A tryptophan sits in a loop at one end of this binding site, which also takes in hydrophobic strand residues and several basic side chains. The target is an AraC-type arabinose-binding/dimerisation domain-containing protein from Acidobacteriota, and the binder is a three-helix minibinder of 67 residues. All structures and binding outcomes here are computed, not measured.

Target sequence: MRPHPAPLDGAYLEIDLQAELAQLERERAASGLTHTAKTLIKYPSLRVVLIAIGDGGRIPQHDTAGRLTVQTLTGRVRMRAAGRVFDMPAGRLLGLDRAVPHELDAIGDSSVVLTIAWPAEQAGPDVTGGN

Starting binder: MSPKERLLEEMLETLERDGPDNPDKYFEYAIALGQPPLSRNEPTEEEVERLKEAIREALREVRRARR

Computed backbone of the complex, before any changes:
């Protein structure tokens, strides 16, 4: 049984990352999937996603139209991007410009917070309210 | 039925219901299935159909393993 979904937008959002991660890791363990992910924040031009990844799990090479950061919360990940290899223990943050191909490997059970920002074609004070 | 099977069925049902109109669920499920995540803010119908097929394949594997 899962708790009620939390709101994903508003004037502010306060998120307990430790509680969210603990639940996401329980779901991963119960489901037997190597990866589980949960969107924490969603505005038209900004998304924040929490990802739990089991040892040896891999997010295959891709790019994105938005700019992104990847921050390791627990464990250790290795990212390959821009012809470089980035070793990212807990606390490390990597930013990538648009369209930079990247991939990620978990070394031990790990978790990351992914923040993605896209350009909004209809920029304004309340883009969410315009939908 | 196993928790994995239940979760995969929920994923498929959500994608069948929402199509490309639920990009945050598309992103979450692509990650869960070890597939490339969304390259833009919203998926195309083709991307959604490919993910649904990956989920169906995972369901077939789980169901065979139960036998």
């Amino acid at each position: 049984m899962r708790p009620h979904p939390a709101p994903l937008d508003g004037a502010y959002l306060e998120i307990d990352l430790q509680a969210e991660l603990a639940q996401l890791e329980r779901e991963r363990a119960a489901s037997g999937l190597t990866h589980t992910a949960k969107t924490l924040i969603k505005y038209p031009s900004l998304r924040v996603v929490l990802i739990a990844i089991g040892d040896g799990g891999r997010i295959p090479q891709h790019d994105t139209a938005g700019r992104l950061t990847v921050q390791t919360l627990t464990g250790r990940v290795r990212m390959r991007a821009a012809g470089r290899v980035f070793d990212m223990p807990a606390g490390r943050l990597l930013g990538l410009d648009r369209a930079v191909p990247h991939e990620l490997d978990a070394i031990g059970d790990s978790s990351v917070v992914l923040t993605i920002a896209w350009p909004a074609e209809q920029a304004g004070p309340d883009v969410t309210g315009g939908n | 039925m196993s928790p994995k099977e239940r979760l995969l069925e929920e994923m498929l049902e959500t994608l069948e219901r929402d199509g490309p109109d639920n990009p945050d669920k598309y992103f979450e499920y692509a990650i869960a299935l070890g597939q490339p995540p969304l390259s833009r803010n919203e998926p195309t119908e083709e991307e959604v159909e490919r993910l649904k097929e990956a989920i169906r394949e995972a369901l077939r594997e789980v169901r065979r393993a139960r036998r």

At the start, the binder's second helix lays Asp24, Phe27, Glu28 and Ile31 across the target's strands. The following loop runs past target His62 to that tryptophan, Trp118. Each candidate edits the incumbent, the best binder so far, and is compared with it.

The modeled complex suggests that Asn41Pro with Glu42Tyr tightens binding over the starting design. In the binder's loop, Pro41 gives up the asparagine's side-chain hydrogen bonds to target Pro44 and Arg47 but keeps the backbone bond to Arg47 and the packing against Trp118. Tyr42 reaches target Pro125, where glutamate had no steady partner. A stiffer loop or the added aromatic surface could be responsible, and both edits are carried forward.

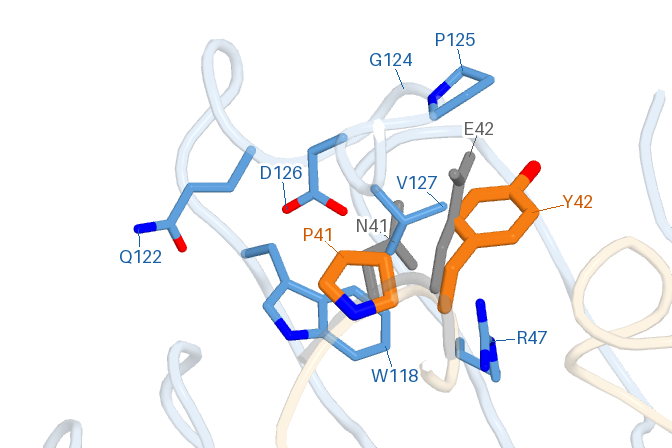
Asn41Pro and Glu42Tyr, with old side chains gray, new ones orange, and target residues including Arg47, Trp118 and Pro125 blue. In every panel, a dashed line is a polar contact in that particular model; some don't hold up in repeat predictions, and the text doesn't count them.

What Lys4Leu with Pro37Lys does to predicted binding is weaken it greatly. In the incumbent, Lys4 of the first helix rests on target Leu33, and loop residue Pro37 on target Ile59 and His62. The candidate cannot be placed reliably on the target, so there are no new contacts to interpret.

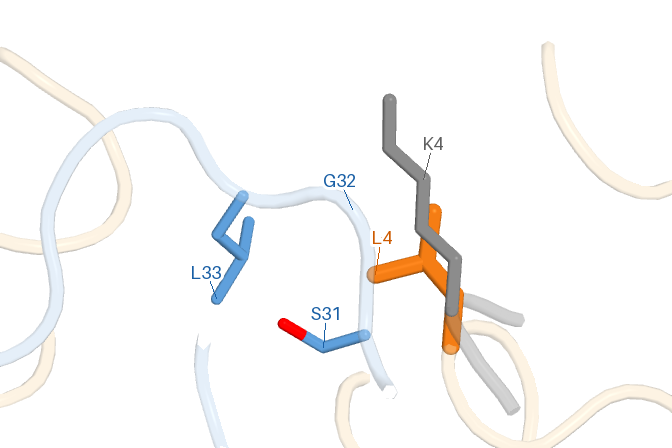
Lys4Leu beside target Ser31, Gly32 and Leu33.

Applied to this binder, Lys4Glu with Phe27Leu is predicted to be detrimental. Glu4 still meets target Leu33, but Leu27 only grazes target Val49 and Ile116, where phenylalanine covered both and Leu114. Binder Ile31 also loses target Ile59. The smaller leucine probably underfills this hydrophobic patch, although the charge reversal may contribute.

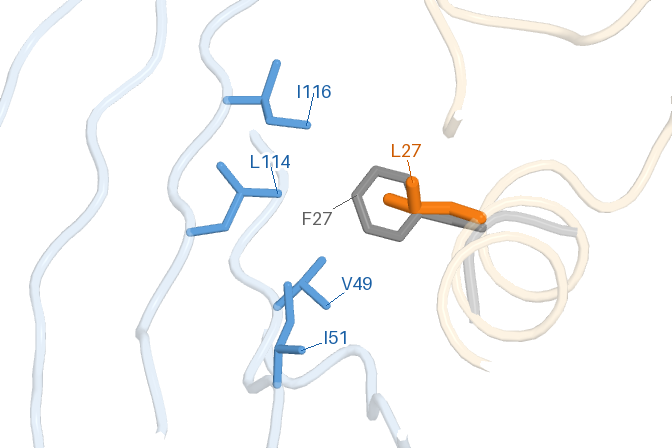
Phe27Leu with target Val49, Ile51, Leu114 and Ile116.

The short version for Leu7Val with Ala58Arg: likely better binding. Binder position 7 shifts its packing from target Leu33 to Ser31, and binder Lys4 gains target Gly32. Arg58, on the binder's third helix, brushes target Leu33, where alanine had no lasting contact. The first helix may sit more snugly, but neither edit is tested alone, and both join the incumbent.

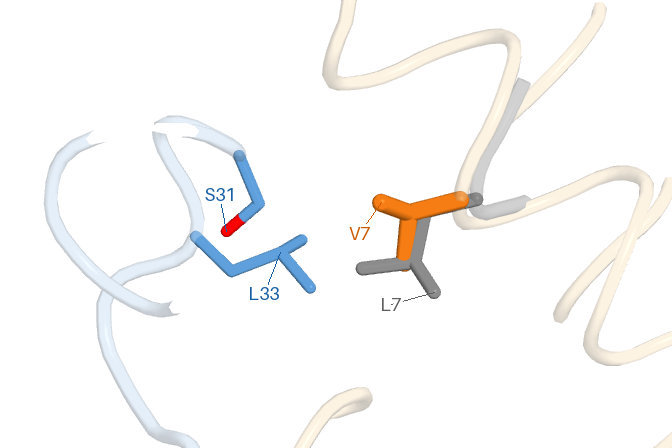
Leu7Val beside target Ser31 and Leu33.

Under Pro23Gln with Pro41Met, modeled binding is worse. Binder position 23 stays in marginal contact with target Lys42 and Arg47. Met41 moves onto target Pro44, giving up the backbone hydrogen bond to Arg47 and the packing on Trp118, a plausible but unisolated cause of the decline.

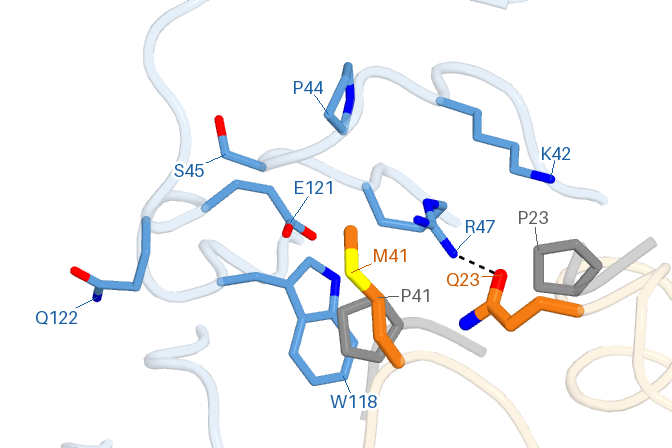
Pro41Met and Pro23Gln with target residues including Lys42, Pro44, Arg47 and Trp118.

Introduce Tyr26His and what you get is a large predicted improvement in binding. Neither side chain at this second-helix position holds a steady target contact. Elsewhere, binder Ser39 gains hydrogen bonds to target Asp63 and the Ala65 backbone, plus packing on Thr64, while binder Ile31 loses target His35 and Ile59. The effect appears indirect, perhaps a reseating of the binder's loop. His26 is carried forward.

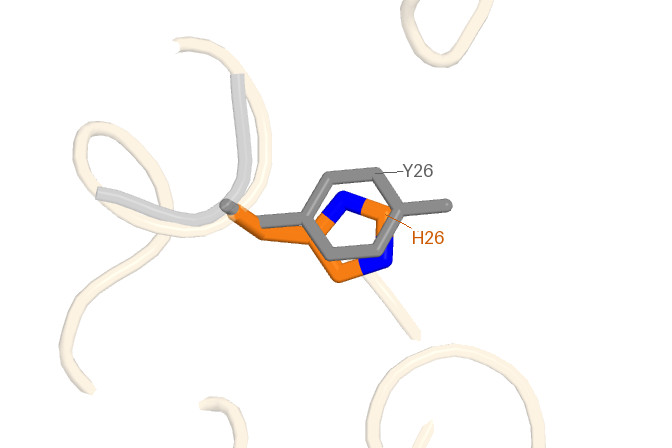
Tyr26His, with no target residue close enough to draw.

The modeled complex suggests that Glu45Pro leaves binding about the same. This third-helix position engages the target neither before nor after, and the incumbent stays.

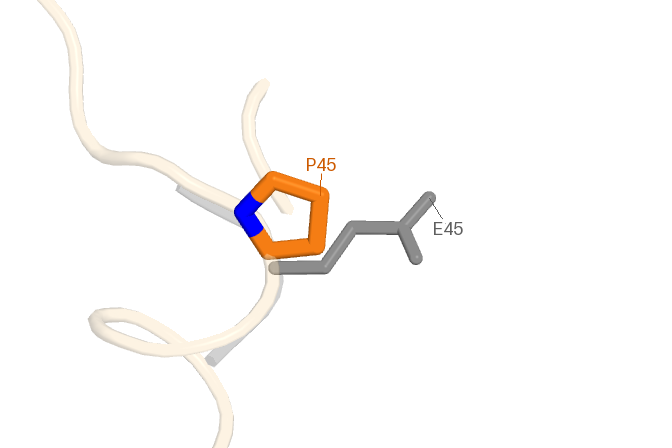
Glu45Pro, with no target residue within drawing range.

What Pro37Asp is expected to do to binding is weaken it sharply. The proline lies against target His62, whereas aspartate finds no stable partner. The binder's loop rearranges: Pro36 trades target Pro60 for Ile59, and Leu38 takes over Ser39's backbone bond to target Thr64. Binder Ser39 also loses target Asp63. Proline seems to keep this loop in register.

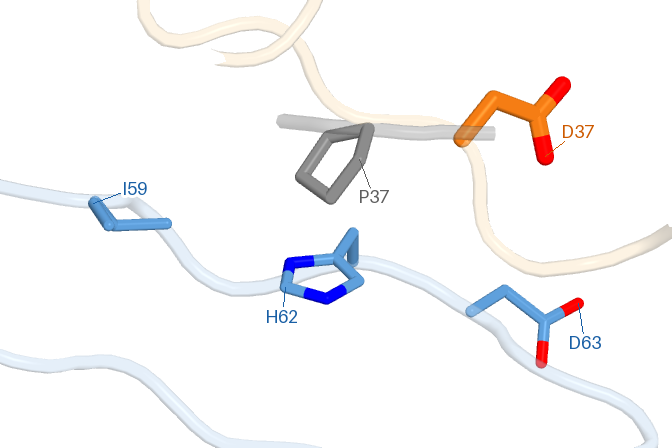
Pro37Asp with target Ile59, His62 and Asp63.

Applied together, Pro37Asp and Ser39Asp are predicted to be highly detrimental. Contact with target His62 disappears again, and the serine's hydrogen bonds give way to a negative charge beside target Asp63. Binder Tyr42 also loses target Ala123. Repulsion is plausible, but Pro37Asp alone already causes a large drop, so the share due to Ser39Asp is unknown.

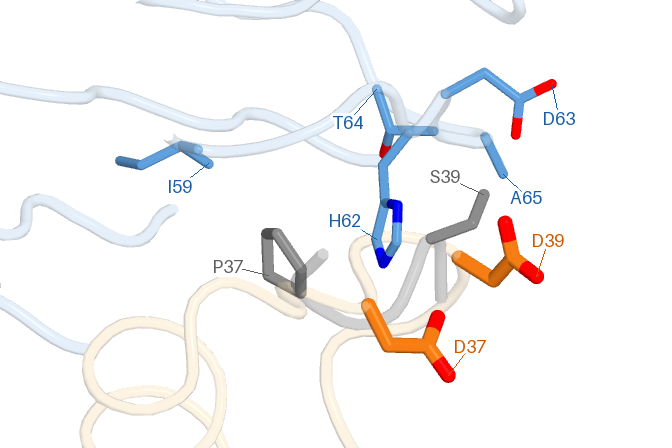
Ser39Asp and Pro37Asp with target Ile59, His62, Asp63, Thr64 and Ala65.

The short version for Glu45Pro with Arg66Ala: likely no change in binding. Both third-helix positions remain outside the interface. Binder Tyr42 loses its hydrogen bond to the target's Ala123 backbone at no evident cost, and neither edit is kept.

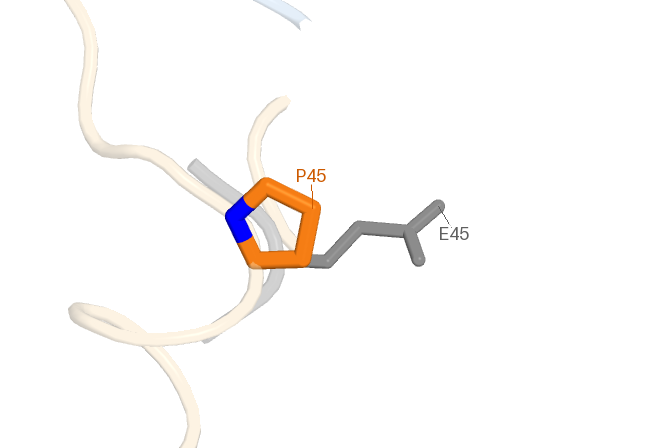
Glu45Pro, with no target residue near enough to show.

Under Lys4Ser with Gly34Glu, computed binding is worse. Ser4 keeps the backbone bond to target Ser31 but loses lysine's packing on Gly32 and Leu33. In the binder's loop, Glu34 presses on target His35, which glycine only skimmed, and Tyr42 loses target Ala123. Either the shorter side chain at position 4 or the loss of glycine's backbone freedom could explain the result.

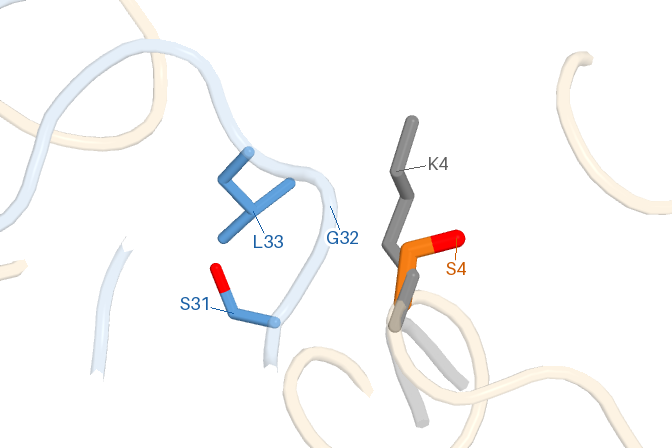
Lys4Ser beside target Ser31, Gly32 and Leu33.

Introduce Pro3Ala and you get no real shift in predicted binding. Near the start of the first helix, both residues make only glancing contact with target Ala30 and Ser31, so little seems at stake. The incumbent keeps proline.

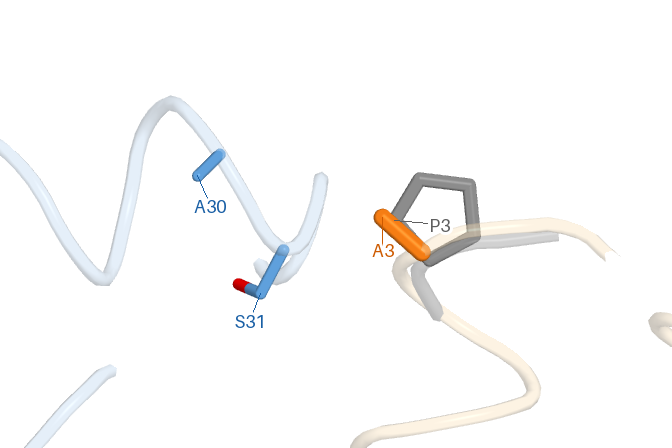
Pro3Ala beside target Ala30 and Ser31.

The modeled complex suggests that Pro41Asp with Tyr42Glu does not appreciably change binding. Asp41 stays against target Trp118 and replaces proline's backbone bond with salt bridges to target Lys42 and Arg47. Glu42 loses tyrosine's hold on target Ala123 and Gly124, and binder Asp24 switches its salt bridge from target Lys42 to Arg47. Gains and losses may cancel, and the pair is not adopted.

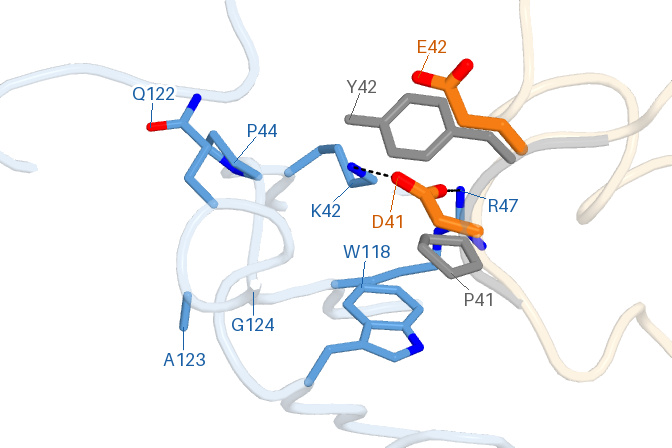
Pro41Asp and Tyr42Glu with target residues including Lys42, Arg47, Trp118 and Ala123.

What Glu10Arg does to modeled binding is leave it essentially as is. Neither charge at this first-helix position finds a steady target partner. Binder Ile31 regains target Ile59 without a clear benefit, and the incumbent stands.

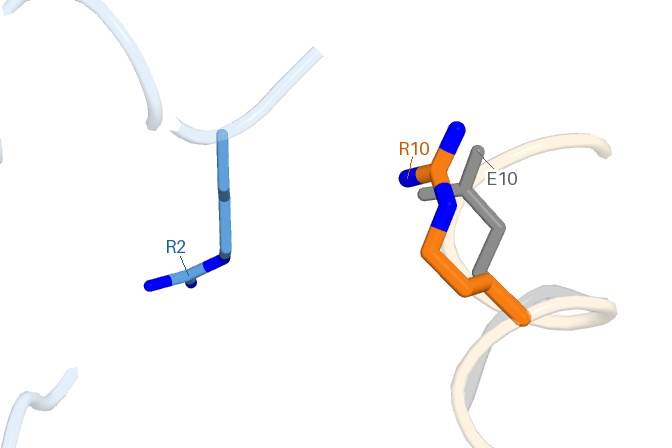
Glu10Arg with target Arg2.

Applied to the incumbent, Pro23Val is predicted to be detrimental to binding. Pro23, early in the binder's second helix, now sits against target Lys42, which valine hardly reaches. Proline may both supply that packing and help start the helix, a role that suits branched valine less well.

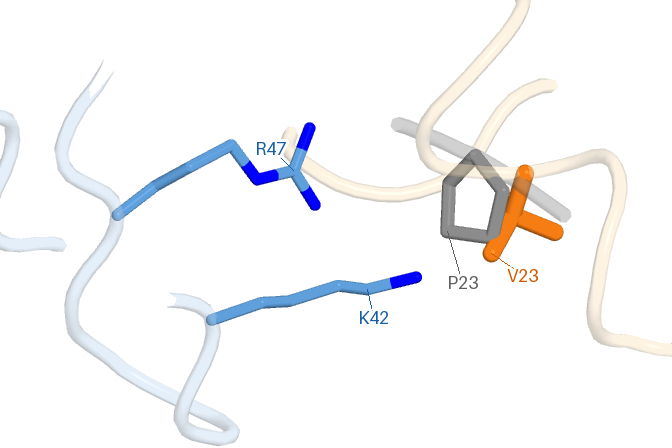
Pro23Val with target Lys42 and Arg47.

The short version for Glu10Asp: likely unchanged binding. The shorter acid is no more engaged with the target than glutamate. Binder Tyr42 loses its hydrogen bond to target Ala123 and its packing on Gly124 with little apparent effect, and the edit is set aside.

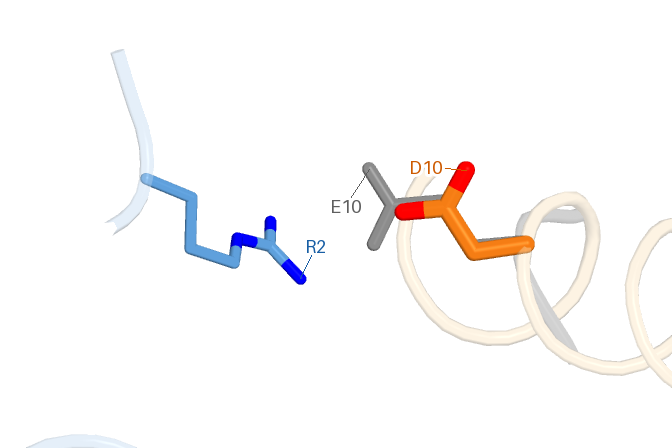
Glu10Asp with target Arg2.

Under Ser39Phe, predicted binding is far worse. The ring packs against target Thr64, Leu68, His102, Leu114 and Ile116, and the backbone bond to Trp118 survives. However, the hydrogen bonds to target Asp63, Thr64 and Ala65 vanish, and binder Tyr42 lets go of target Ala123 and Gly124. Broader hydrophobic contact apparently cannot repay the loss of a closely fitted polar network.

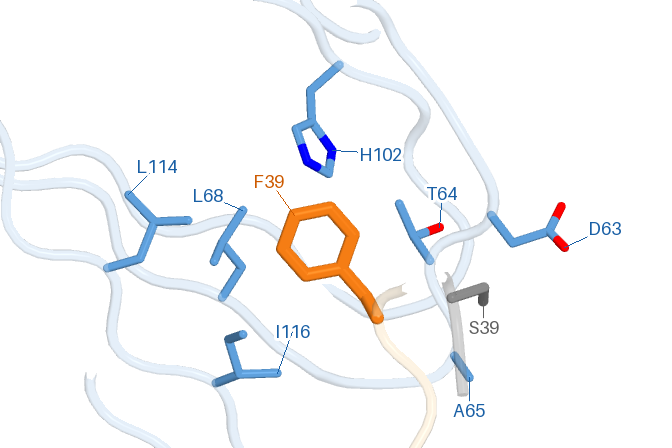
Ser39Phe among target Asp63, Thr64, Ala65, Leu68, His102, Leu114 and Ile116.

Introduce Arg17Leu and the expected result is no shift in binding. Neither residue at this first-helix position makes lasting contact with the target, and arginine stays.

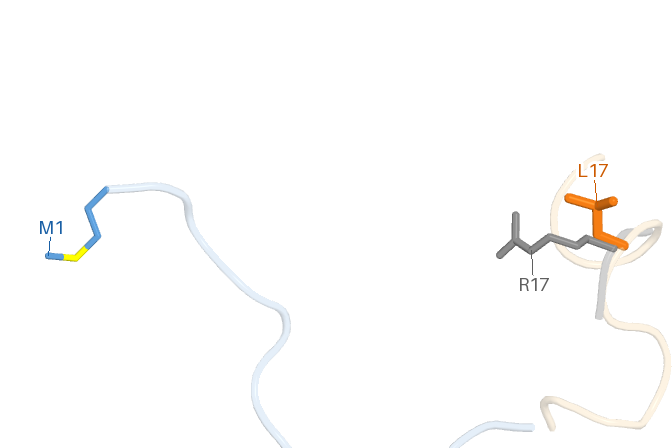
Arg17Leu with target Met1.

The modeled complex suggests that Gly34Asn with Pro41Asp greatly loosens binding. Asn34 turns glycine's faint contact with target His35 into a hydrogen bond. Asp41 adds salt bridges to target Lys42 and Arg47, keeping Trp118 but losing Gln122. Meanwhile, binder Asp24 leaves target Lys42 for Arg47, and binder Ser39 loses its bond to target Asp63. Since Asp41 is tolerated alongside Tyr42Glu, suspicion falls on replacing the glycine, though no candidate isolates that edit.

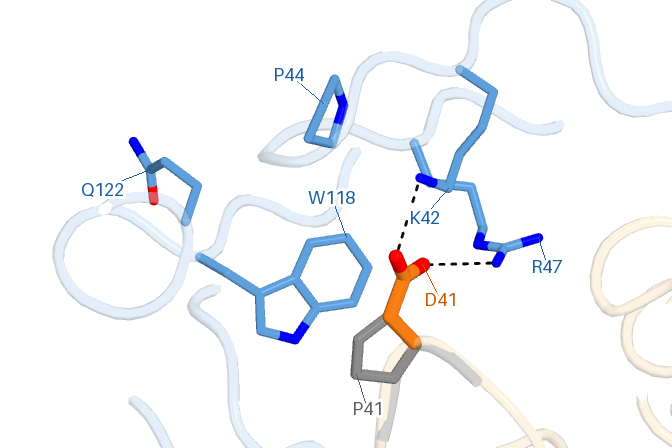
Pro41Asp with target Lys42, Pro44, Arg47, Trp118 and Gln122.

The best design overall carries Leu7Val, Tyr26His, Asn41Pro, Glu42Tyr and Ala58Arg. It is predicted to bind far better than the start, with a confidently modeled interface.

Final binder: MSPKERVLEEMLETLERDGPDNPDKHFEYAIALGQPPLSRPYPTEEEVERLKEAIRERLREVRRARR

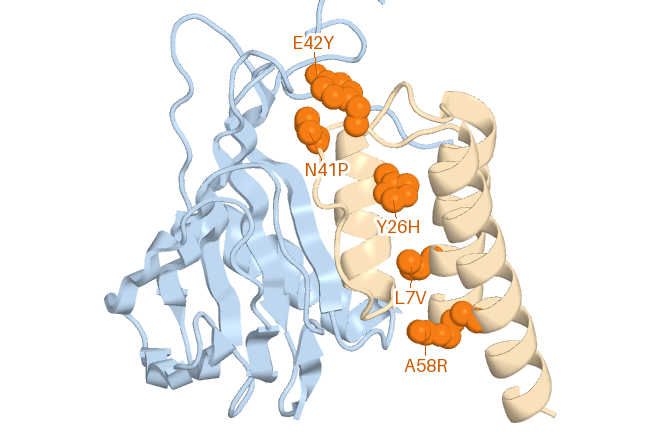
The whole final complex, with the target pale blue, the binder pale orange, and side chains that differ from the start as orange spheres.

For this target, the predictions favor a helix across the strands, followed by a precisely shaped loop. On the binder's helix, aromatic Phe27 covers target Val49 and Ile116, aliphatic Ile31 meets target Ala37 and Ile51, and Glu28 hydrogen-bonds to target Thr39. Binder Pro23 and acidic Asp24 engage target Lys42. Histidine is strongly preferred to tyrosine at binder position 26, despite having no steady target contact.

In the binder's loop, the predictions favor Pro37 against target His62 and a small, polar Ser39 bonded to target Asp63, Thr64 and Ala65. Binder position 41 does best when it reaches both target Arg47 and Trp118, with the Pro41 and Tyr42 pair about matched by Asp41 and Glu42. On the first helix, binder Lys4 and Val7 cover target Ser31 to Leu33.

The edits to avoid are aspartate at binder position 37, a bulky ring at 39 and valine at 23. Shrinking Phe27 or replacing Lys4 or Gly34 also looks unfavorable, though only from paired edits. The changes tried at binder positions 3, 10, 17, 45 and 66 make little difference to predicted binding.